# Minibinder substitutions against a Microbacterium repressor-like protein

The target was the tetracyclin repressor-like C-terminal group 31 domain-containing protein from Microbacterium sp. 69-10.

Target sequence: MAGVAEWIARRELGDAGAPEITTRDEFVGALTRMIEVRSGPLAARTRARYALFLEADDDALRPLREQRTGMEAWVRSILARLGGDAAARNTTFLMAAGDGLLLHRLTVDPDAPIDDVVTRAIDAALQH

Starting binder: LAFSLSREELYRLFRRRRRDFDELAREVLRHQGPEKQRRLREFRDEAFDLLEEFIDDNLEKGGDPEEIARHLESLAKIALRIFLRRVRR

Folding the sequences together gives this model.
Amino acid sequence: MAGVAEWIARRELGDAGAPEITTRDEFVGALTRMIEVRSGPLAARTRARYALFLEADDDALRPLREQRTGMEAWVRSILARLGGDAAARNTTFLMAAGDGLLLHRLTVDPDAPIDDVVTRAIDAALQH
Amino acid sequence: LAFSLSREELYRLFRRRRRDFDELAREVLRHQGPEKQRRLREFRDEAFDLLEEFIDDNLEKGGDPEEIARHLESLAKIALRIFLRRVRR
């Protein structure tokens, strides 16, 4: 699933294309960068996305869910590569941790550390 | 729509909804303080950027423009509801 990685490349990395994630440290870096951007320069965009999600009825949620399903599939594929089926079962946990960190930075503390939280969440998902 | 909505017609609908929202926003924000006007205009701009992103993504995946238009209309109505609620605060 290249859609989310292509999003990151278009918005942050230019013409280089989507980075291939093959190691834990690459995964930590990618998620850290995404959270930095979405809770900093694109914070207003992230706030609008959450507002629409919270107000949408079931019909309007379908396209928003479909965008999230692509992201979720991408995360699942990386967890499976790094830690097998056991790690892949932790996809929802990692998605929730990312959303929680974004929300925390948008509402409570814009300076909350990203690296430590992402590292711990990925290690937990990989069962390290 | 009777036969099929083209990609060009879909973007025309999007631009019309954006213009309609902009006109309403000018009217309802007229008497609001400058900081509230700034925040609500920011919400409007970001919401419509997300709607355009939604259109682009779904067309790239081969989605049906008519179905995309229905979802656009629903999402635009929700954005308007949020906007008007925040004006009242």

All structures, and all verdicts on whether binding improved, weakened or held, were computed rather than measured.

## Glu46→Asp/Ile78→Phe

The starting binder was the first reference, the best design so far. Its Glu46, in helix 2, lay against target Ala44 and formed a salt bridge with Arg45, while its Ile78, in helix 3, touched target Glu55 and Ala56.

Predicted affinity fell sharply, and the mutant could not be placed reliably on the target. Aspartate may have been too short, or phenylalanine too bulky.

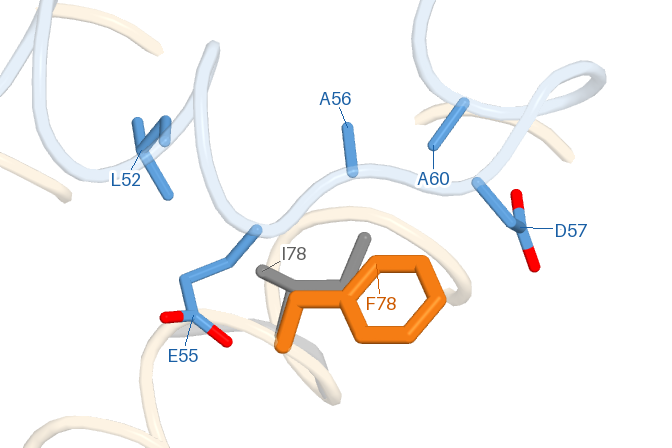
Ile78→Phe overlaid on the reference pose near target Leu52, Glu55 and Ala56, with the old side chain gray, the new one orange and target residues blue. In every panel, a dashed line is a polar contact in that particular model; the text counts only contacts that most of the models share.

## Leu75→Arg/Arg81→Leu

In binder helix 3, Leu75 rested on target Ala60 and Leu64, and Arg81 grazed Glu55.

The mutant ranked lower. Arg75 only brushed target Leu52, Leu64 and Gln67, and Leu81 found no lasting partner. A charge probably suited the hydrophobic patch poorly, though losing Arg81 may also have mattered.

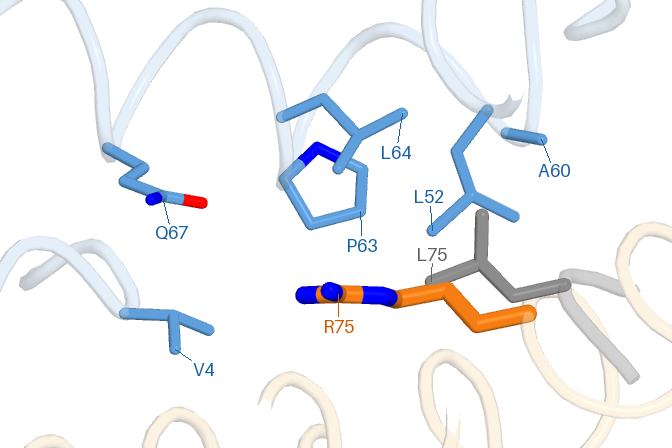
Leu75→Arg among target Leu52, Ala60, Pro63, Leu64 and Gln67.

## Phe43→Asp/Phe54→Gln/Ile82→Ala

Binder Phe43 and Phe54, in helix 2, covered target Ala48 and Pro63 respectively. Ile82, in helix 3, sat against target Ala51, Leu52 and Glu55.

This mutant came out far behind in the prediction, with no dependable binding mode. Each substitution removed hydrophobic surface, a plausible shared cause.

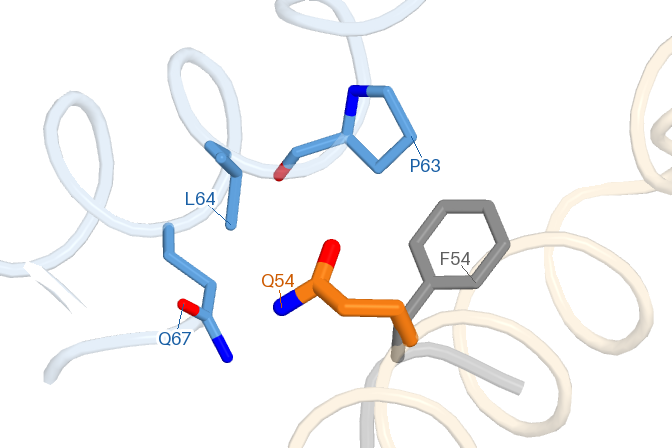
Phe54→Gln beside target Pro63, Leu64 and Gln67.

## Glu42→Met/Ser74→Phe

The binder's Glu42, in helix 2, touched target Ala44, and its Ser74, in helix 3, lightly met Ala60.

Predicted affinity fell. Met42 kept the Ala44 contact, Phe74 leaned on target Asp59, and binder Ile78 gained Leu52. The added packing did not explain the decline.

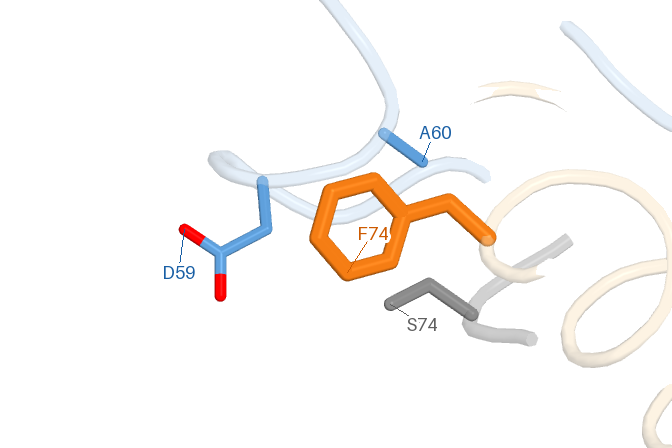
Ser74→Phe next to target Asp59 and Ala60.

## Phe43→Ser/Ala47→Met

Both binder positions faced target Ala48 from helix 2, Phe43 closely and Ala47 marginally.

The mutant underperformed badly in silico, and its placement was uncertain. Serine probably left Ala48 uncovered, and methionine may have crowded the neighboring space.

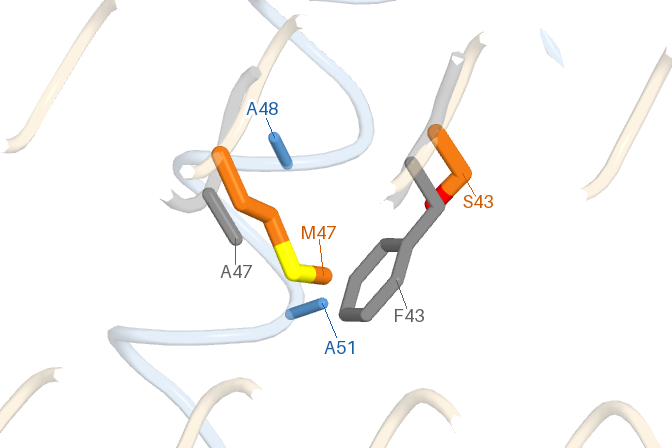
Phe43→Ser/Ala47→Met near target Ala48 and Ala51.

## Phe43→Tyr/Leu75→Phe

These substitutions enlarged the binder side chains lying on target Ala48 (Phe43) and on Ala60 and Leu64 (Leu75).

The mutant ranked far lower, without a trustworthy model of the complex. Both changes were chemically modest, so at least one site may have required a close fit.

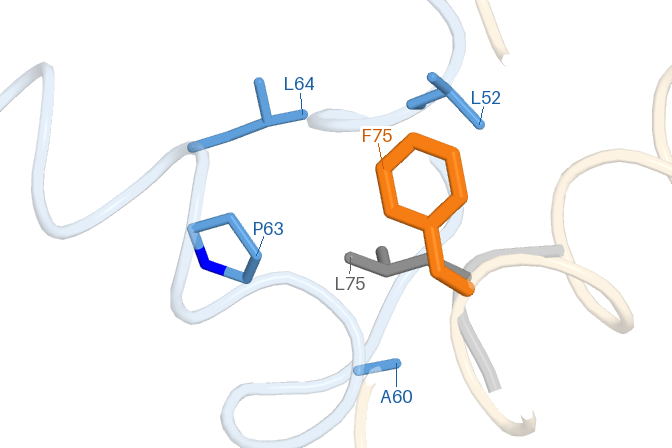
Leu75→Phe among target Leu52, Ala60, Pro63 and Leu64.

## Phe43→Met/Glu60→Tyr

Binder Phe43 covered target Ala48, whereas Glu60, further along helix 2, had no persistent contact.

Predicted affinity dropped steeply, and no reliable arrangement emerged. Losing the ring at 43 was the likelier cause, although Phe43 was never replaced alone.

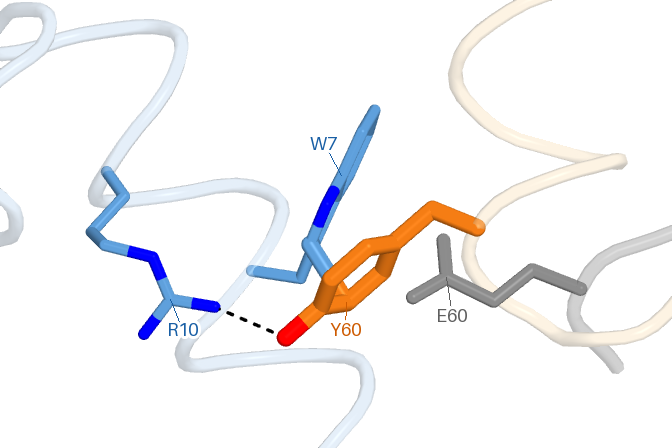
Glu60→Tyr near target Trp7 and Arg10.

## Glu42→Lys/Arg81→Glu

Two binder charges were reversed: Glu42, against target Ala44, and Arg81, at the edge of Glu55.

The mutant came out far behind in the prediction and could not be positioned with confidence. Glu81 may have repelled target Glu55, and Lys42 may have been unwelcome near Arg45.

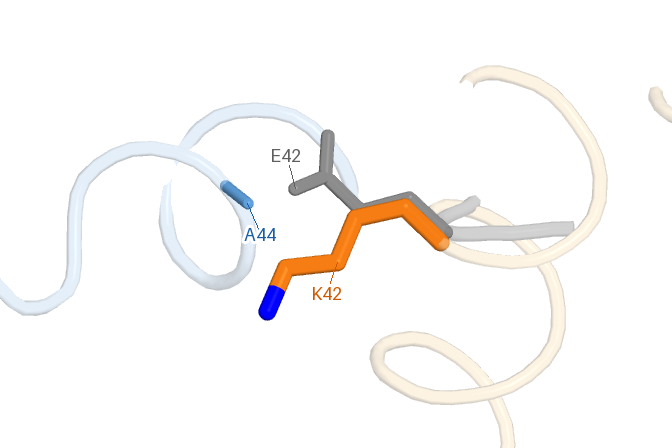
Glu42→Lys beside target Ala44.

## Ala79→Ser

Ala79, in binder helix 3, made only glancing contact with target Leu52.

Predicted affinity was essentially unchanged, and the reference stayed. Serine grazed Leu52 in the same way, suggesting room for either small residue.

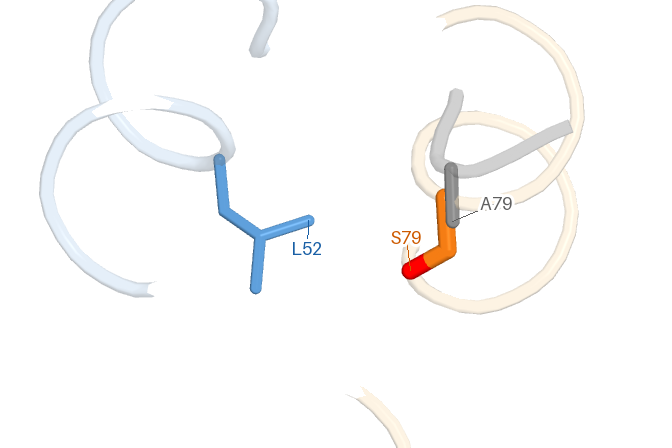
Ala79→Ser beside target Leu52.

## His71→Asp

His71, in binder helix 3, rested on target Pro63.

The mutant outperformed the reference in silico and replaced it. Asp71 kept the Pro63 contact and formed a salt bridge with target Arg62. Binder Glu67 also paired with Arg62, and Ile78 gained target Leu52 and Ala60. Engaging the arginine's positive charge probably helped seat the helix.

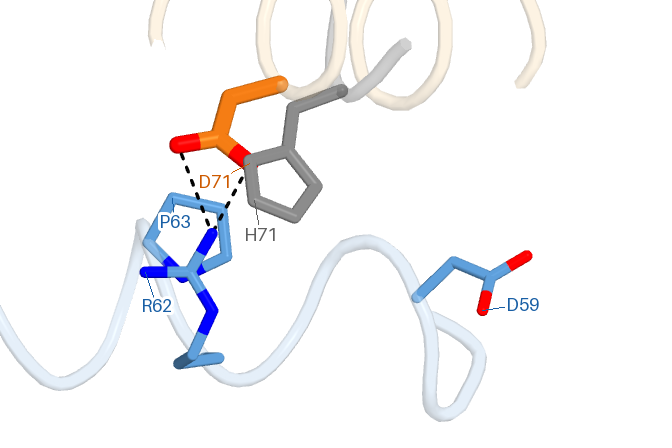
His71→Asp with target Asp59, Arg62 and Pro63.

## Ser74→Lys

Binder Ser74 lay just within reach of target Ala60.

The mutant ranked about level and was not kept. Lys74 lay against target Asp59 but also approached Arg62, so attraction and repulsion may have cancelled.

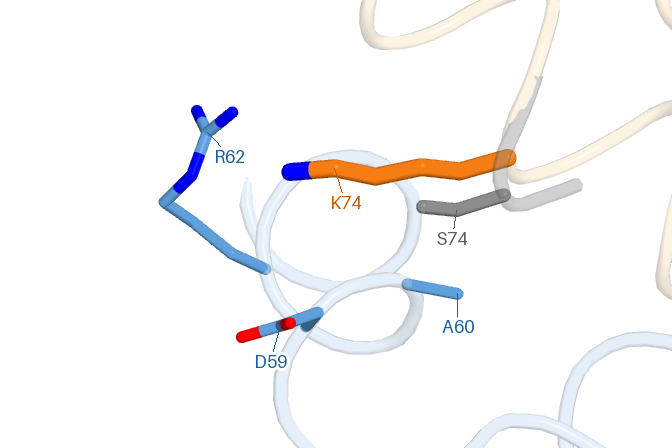
Ser74→Lys near target Asp59, Ala60 and Arg62.

## Ser74→Ala/Ile78→Thr

Binder Ser74 skimmed target Ala60. One turn along, Ile78 contacted target Leu52, Glu55, Ala56 and Ala60.

Predicted affinity rose, and this mutant became the reference. Ala74 settled against target Asp59 and Ala60, while Thr78 kept all of isoleucine's partners except Ala60. Binder Leu75 picked up Ala60, and binder Asp57 reached target Trp7 and formed a salt bridge with Arg11. Small side chains may have let helix 3 fit better, but neither substitution was tested alone.

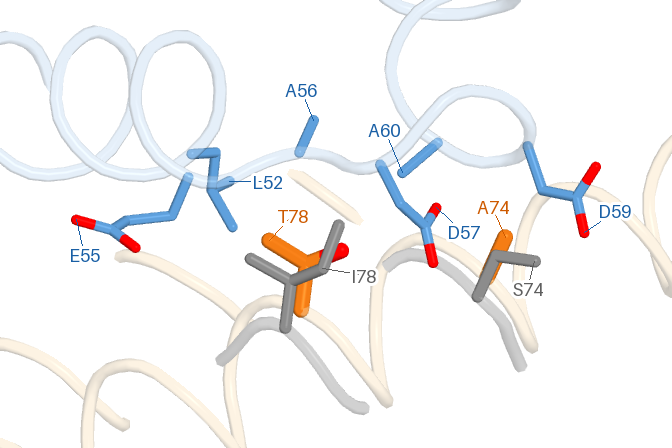
Ser74→Ala/Ile78→Thr facing target Leu52, Glu55, Ala56, Asp59 and Ala60.

## Arg85→Ser

Arg85, late in binder helix 3, formed a salt bridge with target Glu55.

Predicted affinity held steady, and Arg85 was retained. Serine made no lasting contact, so the bridge apparently contributed little.

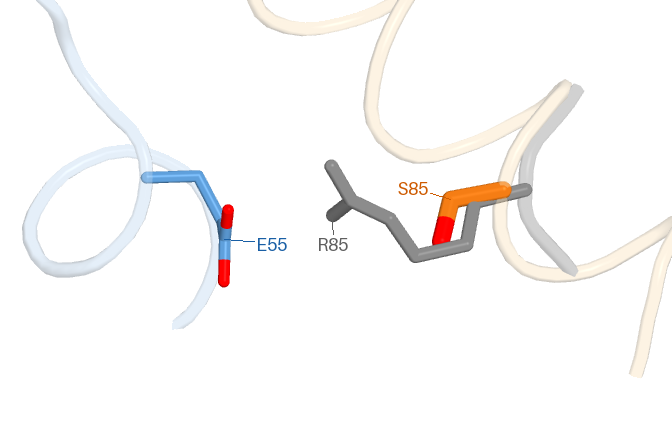
Arg85→Ser near target Glu55.

## Asp49→Trp/Asp57→Ile/Asp71→Ile

In binder helix 2, Asp49 paired with target Arg45, and Asp57 paired with Arg11 and hydrogen-bonded to Trp7. Binder Asp71 paired with target Arg62 and touched Pro63.

The mutant ranked far lower, with no credible placement. Removing so much charge opposite the target's arginines was a likely cause, though tryptophan's bulk could have contributed.

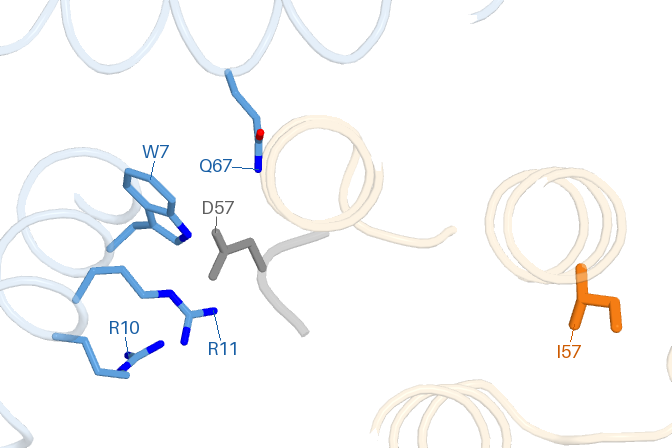
Asp57→Ile overlaid on the reference pose near target Trp7, Arg10, Arg11 and Gln67.

## Phe54→Ala/Ile82→Met/Arg85→Phe

Binder Phe54 lay on target Pro63, Ile82 on Ala51, Leu52 and Glu55, and Arg85 bridged to Glu55.

Predicted affinity fell a long way. Ala54 still touched Pro63, but Met82 lost Leu52 and Phe85 had no stable partner. Binder Asp57 moved from target Trp7 and Arg11 to Gln67, binder Glu60 lost its bridge to Arg10, and binder Asn58 hydrogen-bonded to the Pro63 backbone. Since Arg85 had been dispensable, poorer packing at 54 or 82 was the more plausible cause.

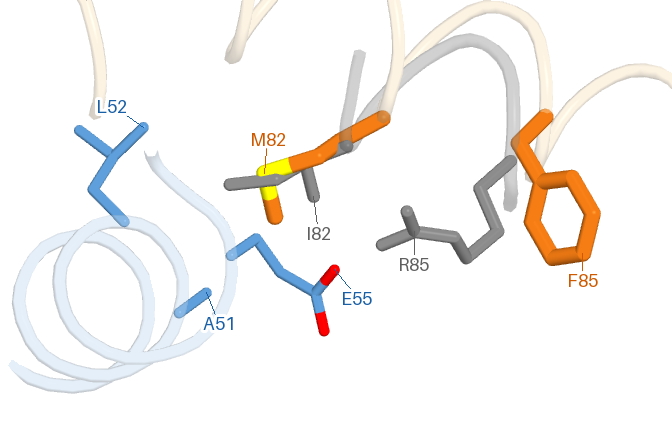
Ile82→Met/Arg85→Phe near target Ala51, Leu52 and Glu55.

## Glu53→Trp/Arg81→Tyr

Glu53, in binder helix 2, touched target Arg11 and formed a salt bridge with Arg45. Binder Arg81 hydrogen-bonded to the backbone of target Glu55.

The mutant underperformed severely in silico and found no convincing position. Either aromatic ring may have been too bulky for a site previously held by a flexible, charged residue.

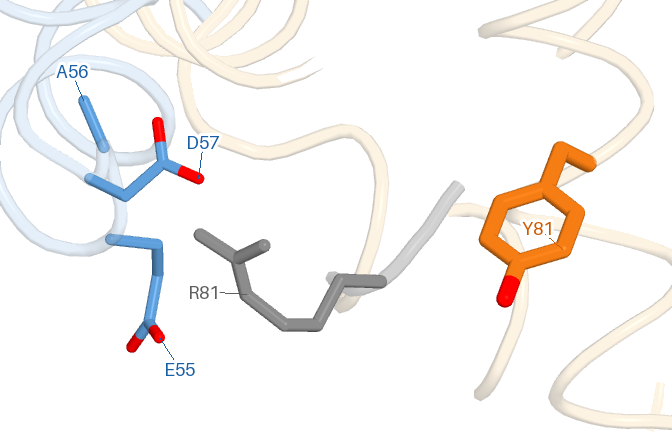
Arg81→Tyr overlaid on the reference pose near target Glu55, Ala56 and Asp57.

## Asp49→Ile/Glu53→Asp/Glu60→Ala

Along binder helix 2, Asp49 and Glu53 both formed salt bridges with target Arg45, and Glu60 formed one with Arg10.

The mutant came out ahead in the prediction and became the reference. Ile49 lay against Arg45, Asp53 only brushed target Gln67, and binder Ala60 had no regular contact. Binder Asp57 also lost its bridge to Arg11. The lost ion pairs may have been worth little in exposed positions, while isoleucine could cover the hydrocarbon part of Arg45.

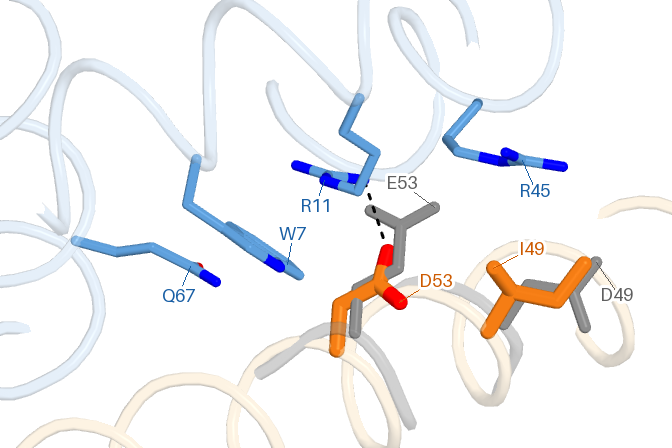
Asp49→Ile/Glu53→Asp with target Trp7, Arg11, Arg45 and Gln67.

## Glu46→Pro

Binder Glu46 sat against target Ala44 and Arg45, forming a salt bridge with the latter.

Predicted affinity fell heavily. Proline touched both residues but could not form the bridge. Binder Glu42 lost Ala44, and binder Glu67 came close to the like-charged target Glu66. Both the missing charge and proline's distortion of the helix probably counted.

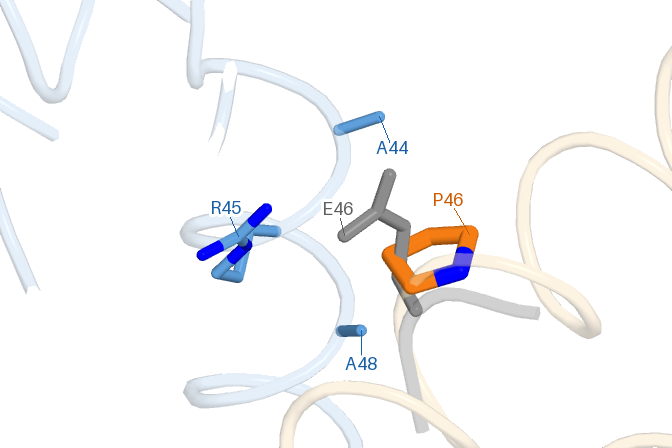
Glu46→Pro beside target Ala44, Arg45 and Ala48.

## Asp53→Glu/Ala60→Glu

These substitutions restored the starting residues at binder Asp53, which grazed target Gln67, and binder Ala60, which had no consistent partner.

The mutant ranked alongside the reference, which was kept. Glu53 regained its bridge to target Arg45, while Glu60 stayed unengaged. With both reversions making little difference, Ile49 was the likely source of the preceding gain.

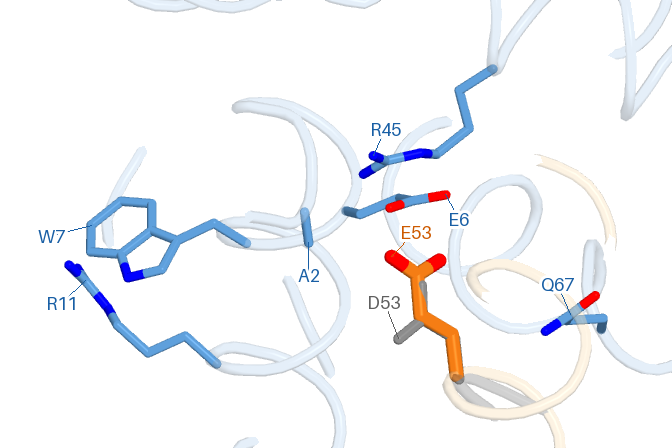
Asp53→Glu near target Trp7, Arg11, Arg45 and Gln67.

## Final design and the target's preferences

The best design carried Asp49→Ile/Glu53→Asp/Glu60→Ala/His71→Asp/Ser74→Ala/Ile78→Thr. It ranked far above the starting binder, with a confidently predicted interface.

Final binder: LAFSLSREELYRLFRRRRRDFDELAREVLRHQGPEKQRRLREFRDEAFILLEDFIDDNLAKGGDPEEIARDLEALAKTALRIFLRRVRR

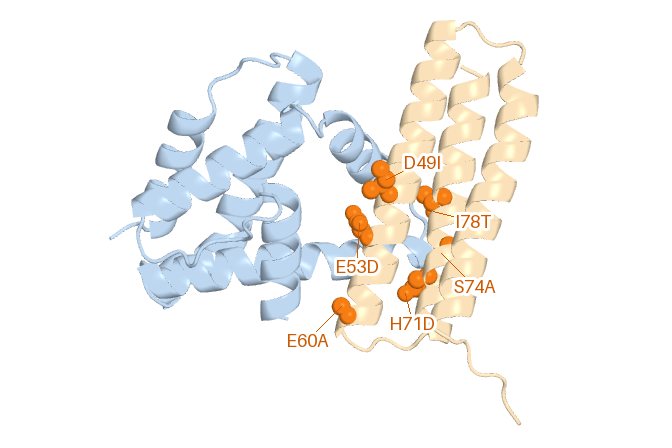
The final complex, with the target pale blue, the binder pale orange and side chains differing from the start shown as orange spheres.

The predictions favored a hydrophobic center on binder helices 2 and 3: Phe43 on target Ala48, Leu50 on Arg45, Ala48 and Arg49, Phe54 on Pro63, Leu75 on Ala60, Pro63 and Leu64, and Ile82 on Ala51, Leu52 and Glu55. Leu50 was never varied, and the others were changed only in combinations, all of which ranked lower. Small residues, Ala74 and Thr78, were favored as a pair opposite the target's stretch from Glu55 to Ala60.

Around this center, the predictions favored acidic binder residues at target arginines: Asp71, supported by Glu67, at Arg62, and Glu46 at Arg45. A branched hydrophobic residue at binder position 49 appeared to suit Arg45 as well. The salt bridges from binder positions 53 and 85 seemed optional, and position 79 accepted alanine or serine.

The changes to avoid, by these predictions, were proline at binder position 46 and, on evidence from combined substitutions, replacing Phe43, putting charge in the hydrophobic center, reversing the charges at 42 and 81, or adding bulky aromatics along the interface.